The target was a DUF3010 domain-containing protein from Flavobacterium.

Target sequence: MKVCAIEIKSNKIIFVVLEKDSDNQITESTGKVKTIVLDDDHNHSQVIDCIETIHSHFNSLEIDKIVILSRSSKGQFSSSGISFKLEGFIQAYKNKPVEFVSPKTLSAFYKKNTLGIAAQFSYQSEASKLAYYILNS

Starting minibinder sequence: MSPIDRALDALADMPGDEARRARAYLRLLRYAGEDGGYEDAERNARRYLRMLLSRSDVTPEARRAIEEVLQ

Here is the predicted structure of the unmutated complex.
């Protein structure tokens, strides 16, 4: 099973791709594209090109599932409007299932389990936790 | 300015699905960096760029930029 996990931070989409083989070994398969950025969410051409870029990337990854770390719309640490637009662009992908996982669900899993693979970069840490959770749940 | 950046500039206003896809895959190659290593995006970028060369609305500037990427 090959999963693409996503954390959205402001105007940036952060990707981690993990694959679990027939021997239950989990490997890092993110490749070279680790982020996609939308500079101006009020620019129609940039929005259309961003959507096509995201969906083309998913098609090229040959993944079974996409999972987004869900975001808070309320409270002290609420997400920006552009973040929810990016979430919607990803959610509109037609070719594979797109699911959400809450930070609370992720936190509960890691109270009982250990992350068995290191993120390549620190900014990928939450997406790595999400991908690993999906492959072991 | 890289060949990918020149092609993106030259194709910015070109309409249609093929042009949109060419720009998308060119952007993915730019995200991946000049070292390569994203073979599927490279293959698809080249595929859609070749389709654009056959269009009647391709400008001389766009043709040169596409050919630079394809060489």
């Amino acid at each position: 099973m090959k999963v693409c996990a996503i954390e959205i931070k402001s105007n940036k989409i952060i990707f981690v791709v993990l694959e679990k083989d027939s021997d239950n070994q989990i490997t890092e398969s993110t490749g070279k594209v680790k982020t996609i950025v939308l500079d101006d969410d009020h620019n129609h051409s940039q929005v259309i090109d961003c959507i096509e870029t995201i969906h083309s990337h998913f098609n090229s990854l040959e993944i079974d599932k996409i999972v987004i770390l869900s975001r808070s719309s309320k409270g002290q640490f609420s997400s920006s409007g552009i973040s929810f637009k990016l979430e919607g662009f990803i959610q509109a992908y037609k070719n594979k299932p797109v699911e959400f996982v809450s930070p609370k669900t992720l936190s509960a899993f890691y109270k009982k389990n250990t992350l068995g693979i290191a993120a390549q970069f620190s900014y990928q840490s939450e997406a790595s936790k999400l991908a690993y959770y999906i492959l072991n749940s | 300015m890289s060949p990918i950046d020149r092609a993106l500039d030259a194709l910015a206003d070109m309409p249609g699905d093929e042009a949109r896809r060419a720009r998308a895959y060119l952007r993915l190659l730019r995200y991946a960096g000049e070292d390569g290593g994203y073979e599927d995006a490279e293959r698809n970028a080249r595929r859609y760029l070749r389709m654009l060369l056959s269009r009647s609305d391709v400008t001389p500037e766009a043709r040169r930029a596409i050919e630079e990427v394809l060489q």

Nothing here was measured in an experiment; all structures and outcomes are computational predictions.

Step 1 applied R23N and Y25T to the starting design, the first reference, and was predicted to be very harmful. On the binder's second helix, Arg23 had formed a salt bridge with target Asp49, and Tyr25 had rested against target Ser56. The variant could not be placed reliably, so its contacts were unknown, but a short, neutral asparagine could not have preserved that charge pair.

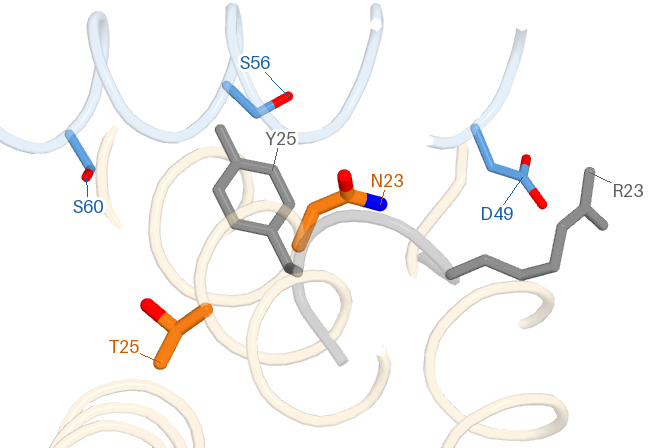
Y25T and R23N with target Asp49, Ser56 and Ser60, showing old side chains in gray, new ones in orange and target residues in blue. Only one of the repeated predictions is pictured each time, with dashes for its possible hydrogen bonds; the description keeps to bonds found in a majority of the models.

Step 2 combined R27V, L28D and Y38N, leaving the design far less likely to bind, by the model. Binder Arg27 had paired with target Asp49, while Leu28 had lain across target Val33, Thr53, Ser56 and His57. From a binder loop, Tyr38 had covered target Val33, His57 and Ser60 and hydrogen bonded to the histidine. No dependable pose emerged. Putting a carboxylate in leucine's place was plausibly costly, though any of the edits could have contributed.

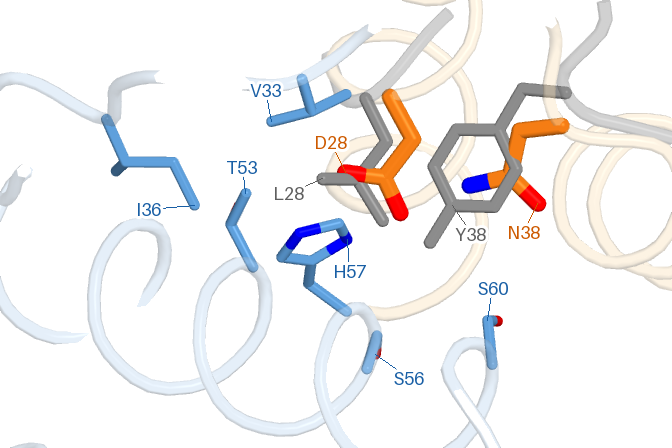
L28D and Y38N laid onto the reference pose, near target Val33, Thr53, Ser56, His57 and Ser60.

In step 3, R21Y with Y31K was predicted to be strongly harmful. Binder Arg21 had made a salt bridge to target Glu52, and Tyr31 had leaned on target Val33, Thr35 and Ile36 while hydrogen bonding to the backbone of Val37. The new arrangement was uncertain, but a charged lysine may have suited that largely nonpolar patch poorly.

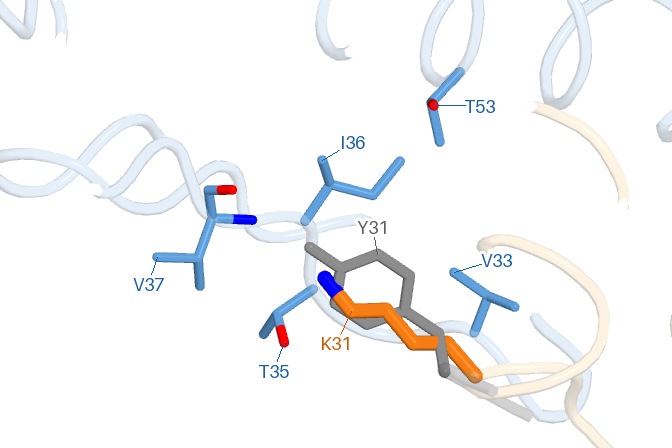
Y31K laid onto the reference pose, near target Val33, Thr35, Ile36 and Val37.

The edits in step 4 were R21Q and Y38H, and by the model this variant was much less likely to bind. Glutamine removed the charge facing target Glu52, and histidine offered a smaller, more polar ring where tyrosine had met target Val33, His57 and Ser60. The variant found no clear position, and the starting design remained the reference.

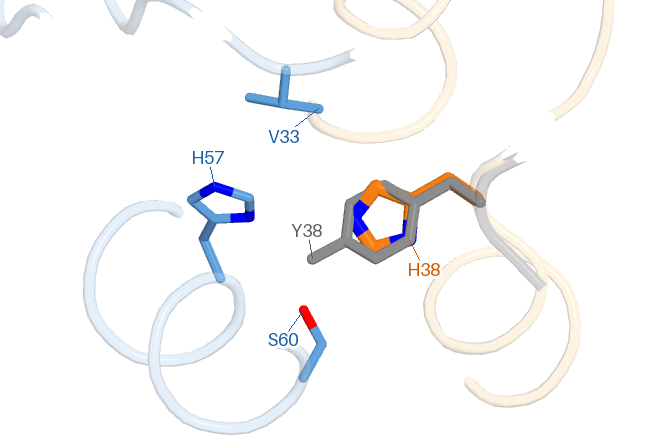
Y38H with target Val33, His57 and Ser60.

Step 5 brought R20I, Y25N and Y31L, which together were predicted to be helpful. Binder Ile20 sat against target Ile48 and Glu52 as arginine had, perhaps offering Ile48 a better nonpolar partner. Elsewhere the interface thinned: binder Asn25 only grazed target Ser56, and Leu31 kept target Val33 but none of tyrosine's other contacts. The binder also lost Arg21's salt bridge, Arg27's packing against target Asp49 and Ala32's against target Lys32, while its Asp40 came near the like charge of target Glu62. The contacts therefore did not explain the gain. All three edits entered the new reference.

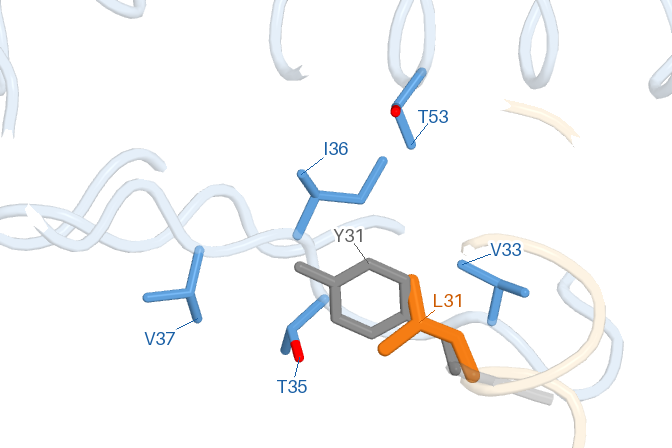
Y31L with target Val33, Thr35, Ile36 and Val37.

With R21K and D40P, step 6 produced a design more likely to bind, by the model. Binder Lys21 retained the contact with target Glu52. Near the start of the binder's third helix, Pro40 lay against target Ser60 as aspartate had, but without a negative charge beside target Glu62. Relief of that repulsion was a reasonable explanation, although neither edit was tested alone. Both were carried forward.

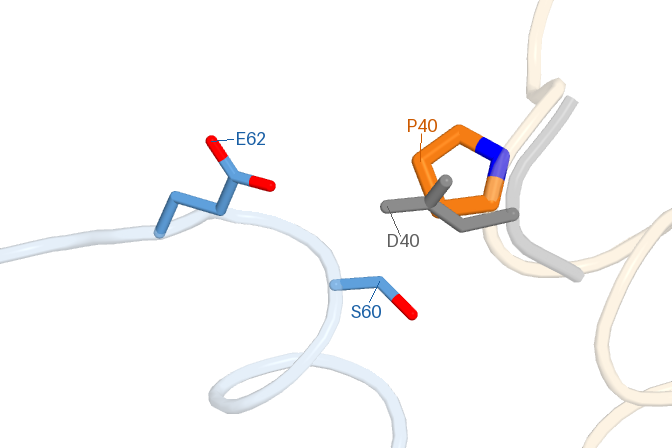
D40P with target Ser60 and Glu62.

Step 7 tried L28H and G36D, a pair predicted to be very harmful. Binder Leu28 had nestled against target Thr53, Ser56 and His57, whereas loop residue Gly36 had no lasting partner. No trustworthy pose resulted. A polar ring may have fitted leucine's site badly, or the loop may have needed glycine's flexibility.

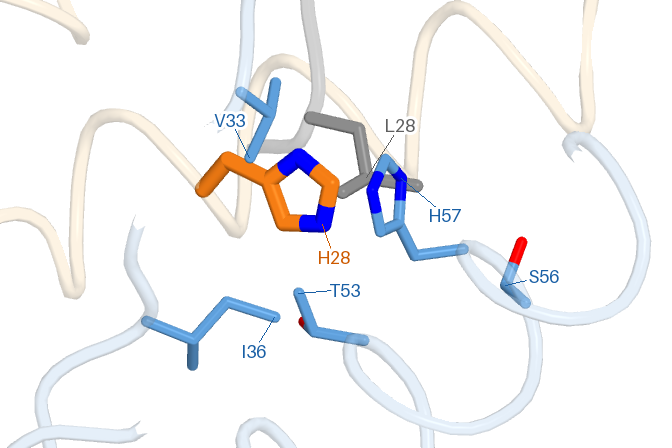
L28H with target Val33, Thr53, Ser56 and His57.

After I20R and P40E in step 8, the design was far less likely to bind, by the model. Binder Arg20 merely brushed target Ile48, Asp49 and Glu52, giving up isoleucine's closer fit, although arginine had packed there in the starting design. Binder Glu40 still met target Ser60 but returned a negative charge to the neighborhood of Glu62, consistent with the repulsion suggested by step 6. A salt bridge from binder Asp35 to target Lys32 also disappeared.

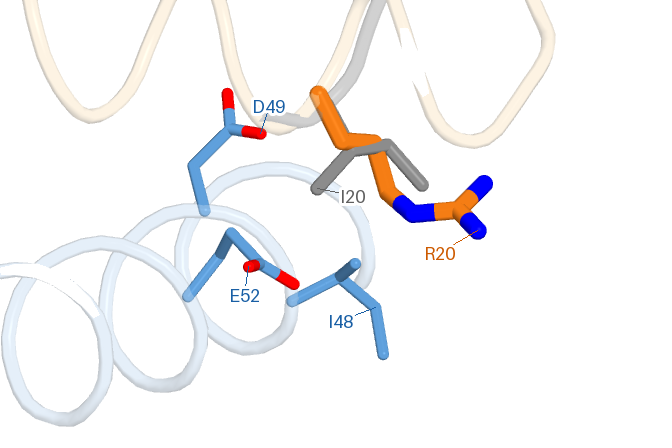
I20R with target Ile48, Asp49 and Glu52.

Step 9 introduced Y38L, P40D and A41E, and the predicted effect was severely harmful. Binder Leu38 made only glancing contact with target Val33, losing tyrosine's broad packing and its hydrogen bonds to the side chain and backbone of target His57. Binder Asp40 again sat near target Glu62, and the bridge from Asp35 to target Lys32 was lost. A new hydrogen bond between binder Glu41 and target Ser60 apparently could not compensate.

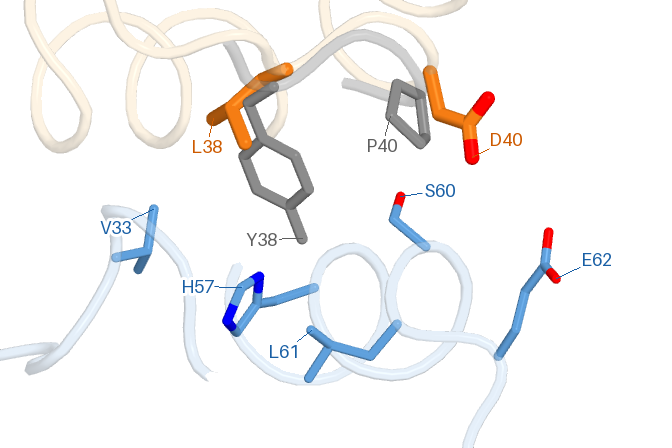
Y38L and P40D with target Val33, His57, Ser60 and Glu62.

E34P and E39P, in step 10, were predicted to be helpful. Neither binder position held a steady contact with the target before or after. Nearby, binder Asp35 exchanged its salt bridge with target Lys32 for a backbone hydrogen bond, which did not clearly account for the gain. Because proline restricts backbone motion, the edits may have steadied the loop and the start of the third helix, on either side of binder Tyr38. This variant became the reference.

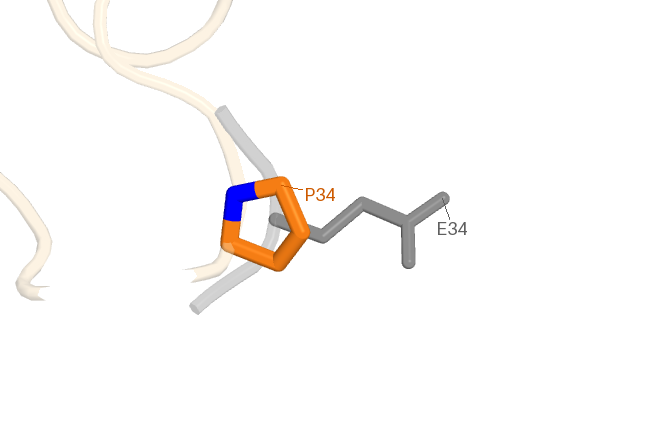
E34P, with no target residue close enough to be drawn.

Step 11 made L31V, D35H and Y38R, and binding became much less likely, by the model. Binder Val31 still reached target Val33, but His35 lost the backbone hydrogen bond to target Lys32, and Arg38 maintained none of tyrosine's contacts. The loop seemed to have let go of the target.

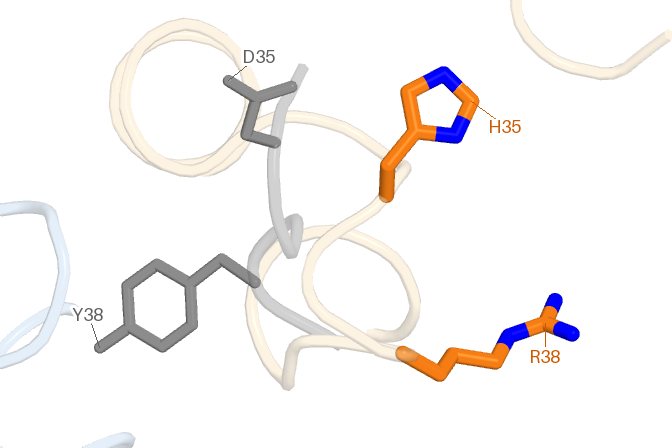
Y38R and D35H, with the old binder laid onto the new pose and no target residue close enough to be drawn.

In step 12, the combination of I20E, K21R and A32L was predicted to be highly harmful. Binder Ile20 and Lys21 had both rested on target Glu52, and Ala32 had lightly touched target Lys32 and Val33. Without a reliable pose, the cause could only be inferred: glutamate may have been repelled by target Glu52 and served Ile48 poorly, or leucine may have crowded alanine's site.

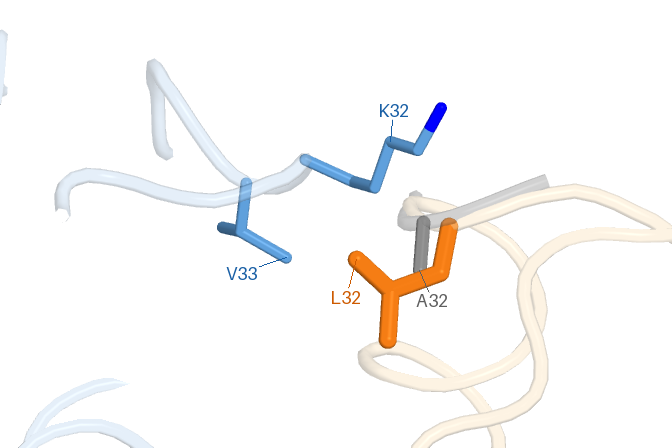
A32L laid onto the reference pose, near target Lys32 and Val33.

The step 13 variant carried K21N, R23N and G36E and was, by the model, far less likely to bind. It gave up the positive charges facing target Glu52 and Asp49, and replaced a binder glycine that had skimmed target Lys32. Its placement was unresolved. As in step 1, loss of the binder's Arg23 salt bridge was a plausible contributor.

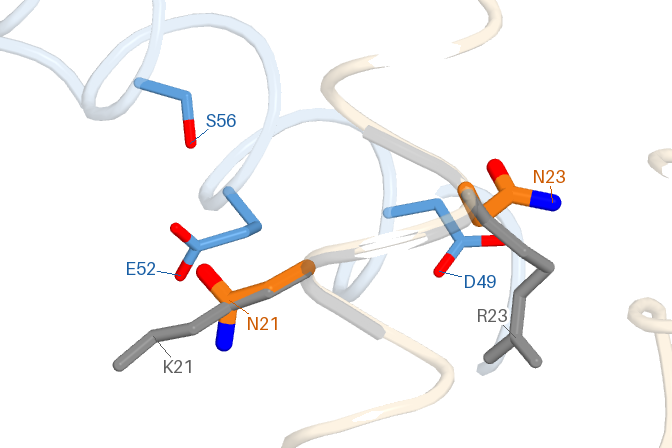
K21N and R23N laid onto the reference pose, near target Asp49, Glu52 and Ser56.

Step 14 joined K21R, R23P and L28F, which were predicted to be very harmful. Proline could not replace binder Arg23's bridge to target Asp49, and here it fell within a helix, where it tends to disrupt backbone hydrogen bonding. Phenylalanine added bulk where binder Leu28 had fitted against target Val33, Thr53, Ser56 and His57. Either might explain why no convincing complex formed.

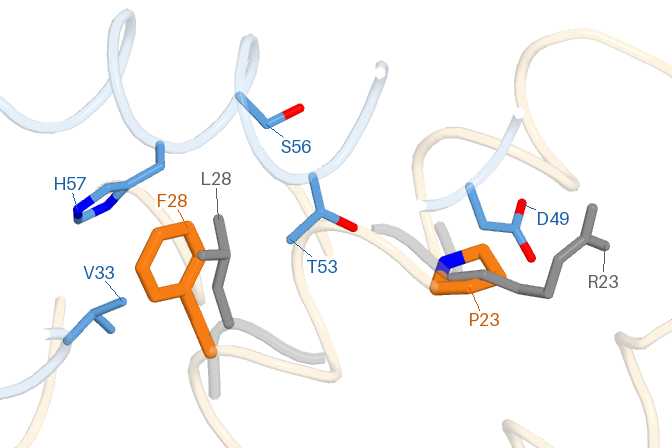
L28F and R23P laid onto the reference pose, near target Val33, Asp49, Thr53 and His57.

A24Y and L28F followed in step 15, making the design much less likely to bind, by the model. Binder Ala24 had tucked against target Glu52 and Thr53, one helical turn from binder Leu28. The new contacts could not be established, but two aromatic rings on this close-fitting face may have held the helix away from the target.

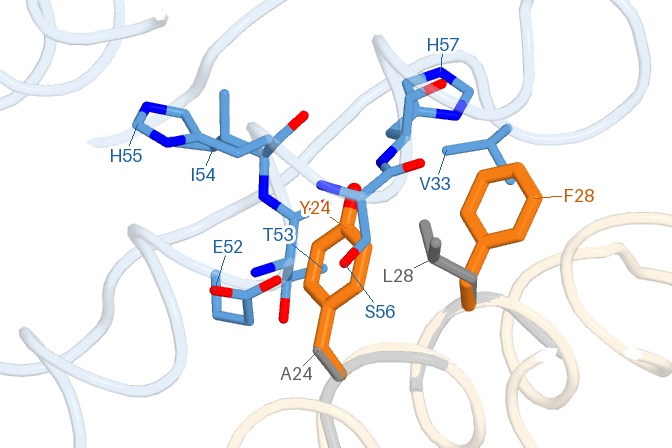
L28F and A24Y laid onto the reference pose, near target Glu52, Thr53, Ser56 and His57.

Step 16 paired K21R with Y38H and was predicted to be harmful. Binder Arg21 lay against target Glu52 just as lysine had. Binder His38 hydrogen bonded to target His57 and Ser60, but lacked tyrosine's packing and its bond to the His57 backbone. This suggested that polar contacts alone did not replace the larger ring, though K21R could also have played a part.

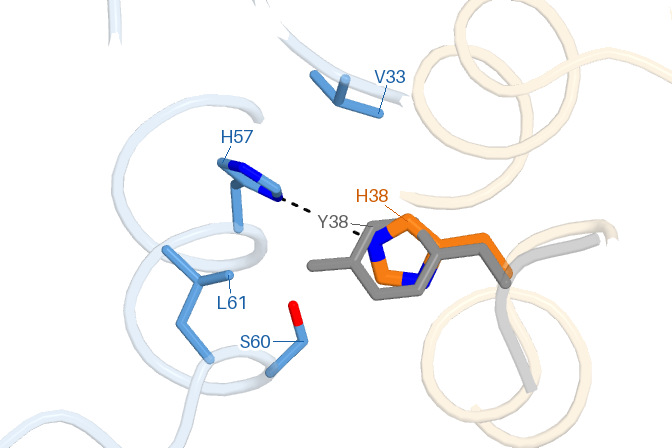
Y38H with target Val33, His57, Ser60 and Leu61.

With R23E and A32R in step 17, binding was far less likely, by the model. Glutamate reversed the charge that had paired with target Asp49, and arginine put a long, positive side chain where alanine had grazed target Lys32 and Val33. Both edits could have set like charges against each other, but the pose was too uncertain to confirm it.

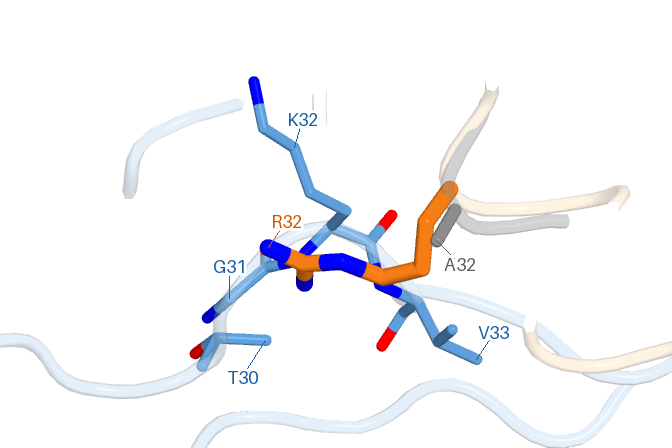
A32R laid onto the reference pose, near target Thr30, Gly31, Lys32 and Val33.

The best design overall was the reference from step 10. It carried R20I, R21K, Y25N, Y31L, E34P, E39P and D40P, had a confidently predicted interface, and was far more likely to bind than the starting design, by the model.

Final sequence: MSPIDRALDALADMPGDEAIKARANLRLLRLAGPDGGYPPAERNARRYLRMLLSRSDVTPEARRAIEEVLQ

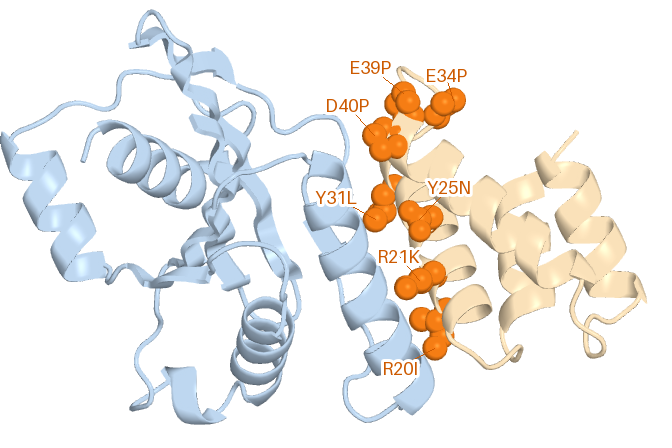
The whole final complex, with the target in pale blue, the binder in pale orange and side chains that differ from the start as orange spheres.

Since edits always came in groups, the preferences of single positions remained inferences. The predictions favored a binder helix with compact nonpolar side chains: Ile20 against target Ile48 and Glu52, a small Ala24 against target Glu52 and Thr53, Leu28 across target Val33, Thr53, Ser56 and His57, and Leu31 on target Val33. Alongside these they favored positive residues, with binder Arg23 and Arg27 bridging to target Asp49 and Lys21 resting on target Glu52. Beyond the helix, they favored binder Tyr38, which both packed and hydrogen bonded at target His57, Asp35 with its backbone bond to target Lys32, an uncharged Pro40 on target Ser60, and prolines at binder positions 34 and 39.

The predictions disfavored designs with rings at binder position 24 or 28, a charge at 28, or replacements for Arg23 or Tyr38. They also argued against bulk at binder position 32, acids in place of binder Gly36, and negative charges at binder positions 20 and 40, which faced target Glu52 and Glu62, respectively.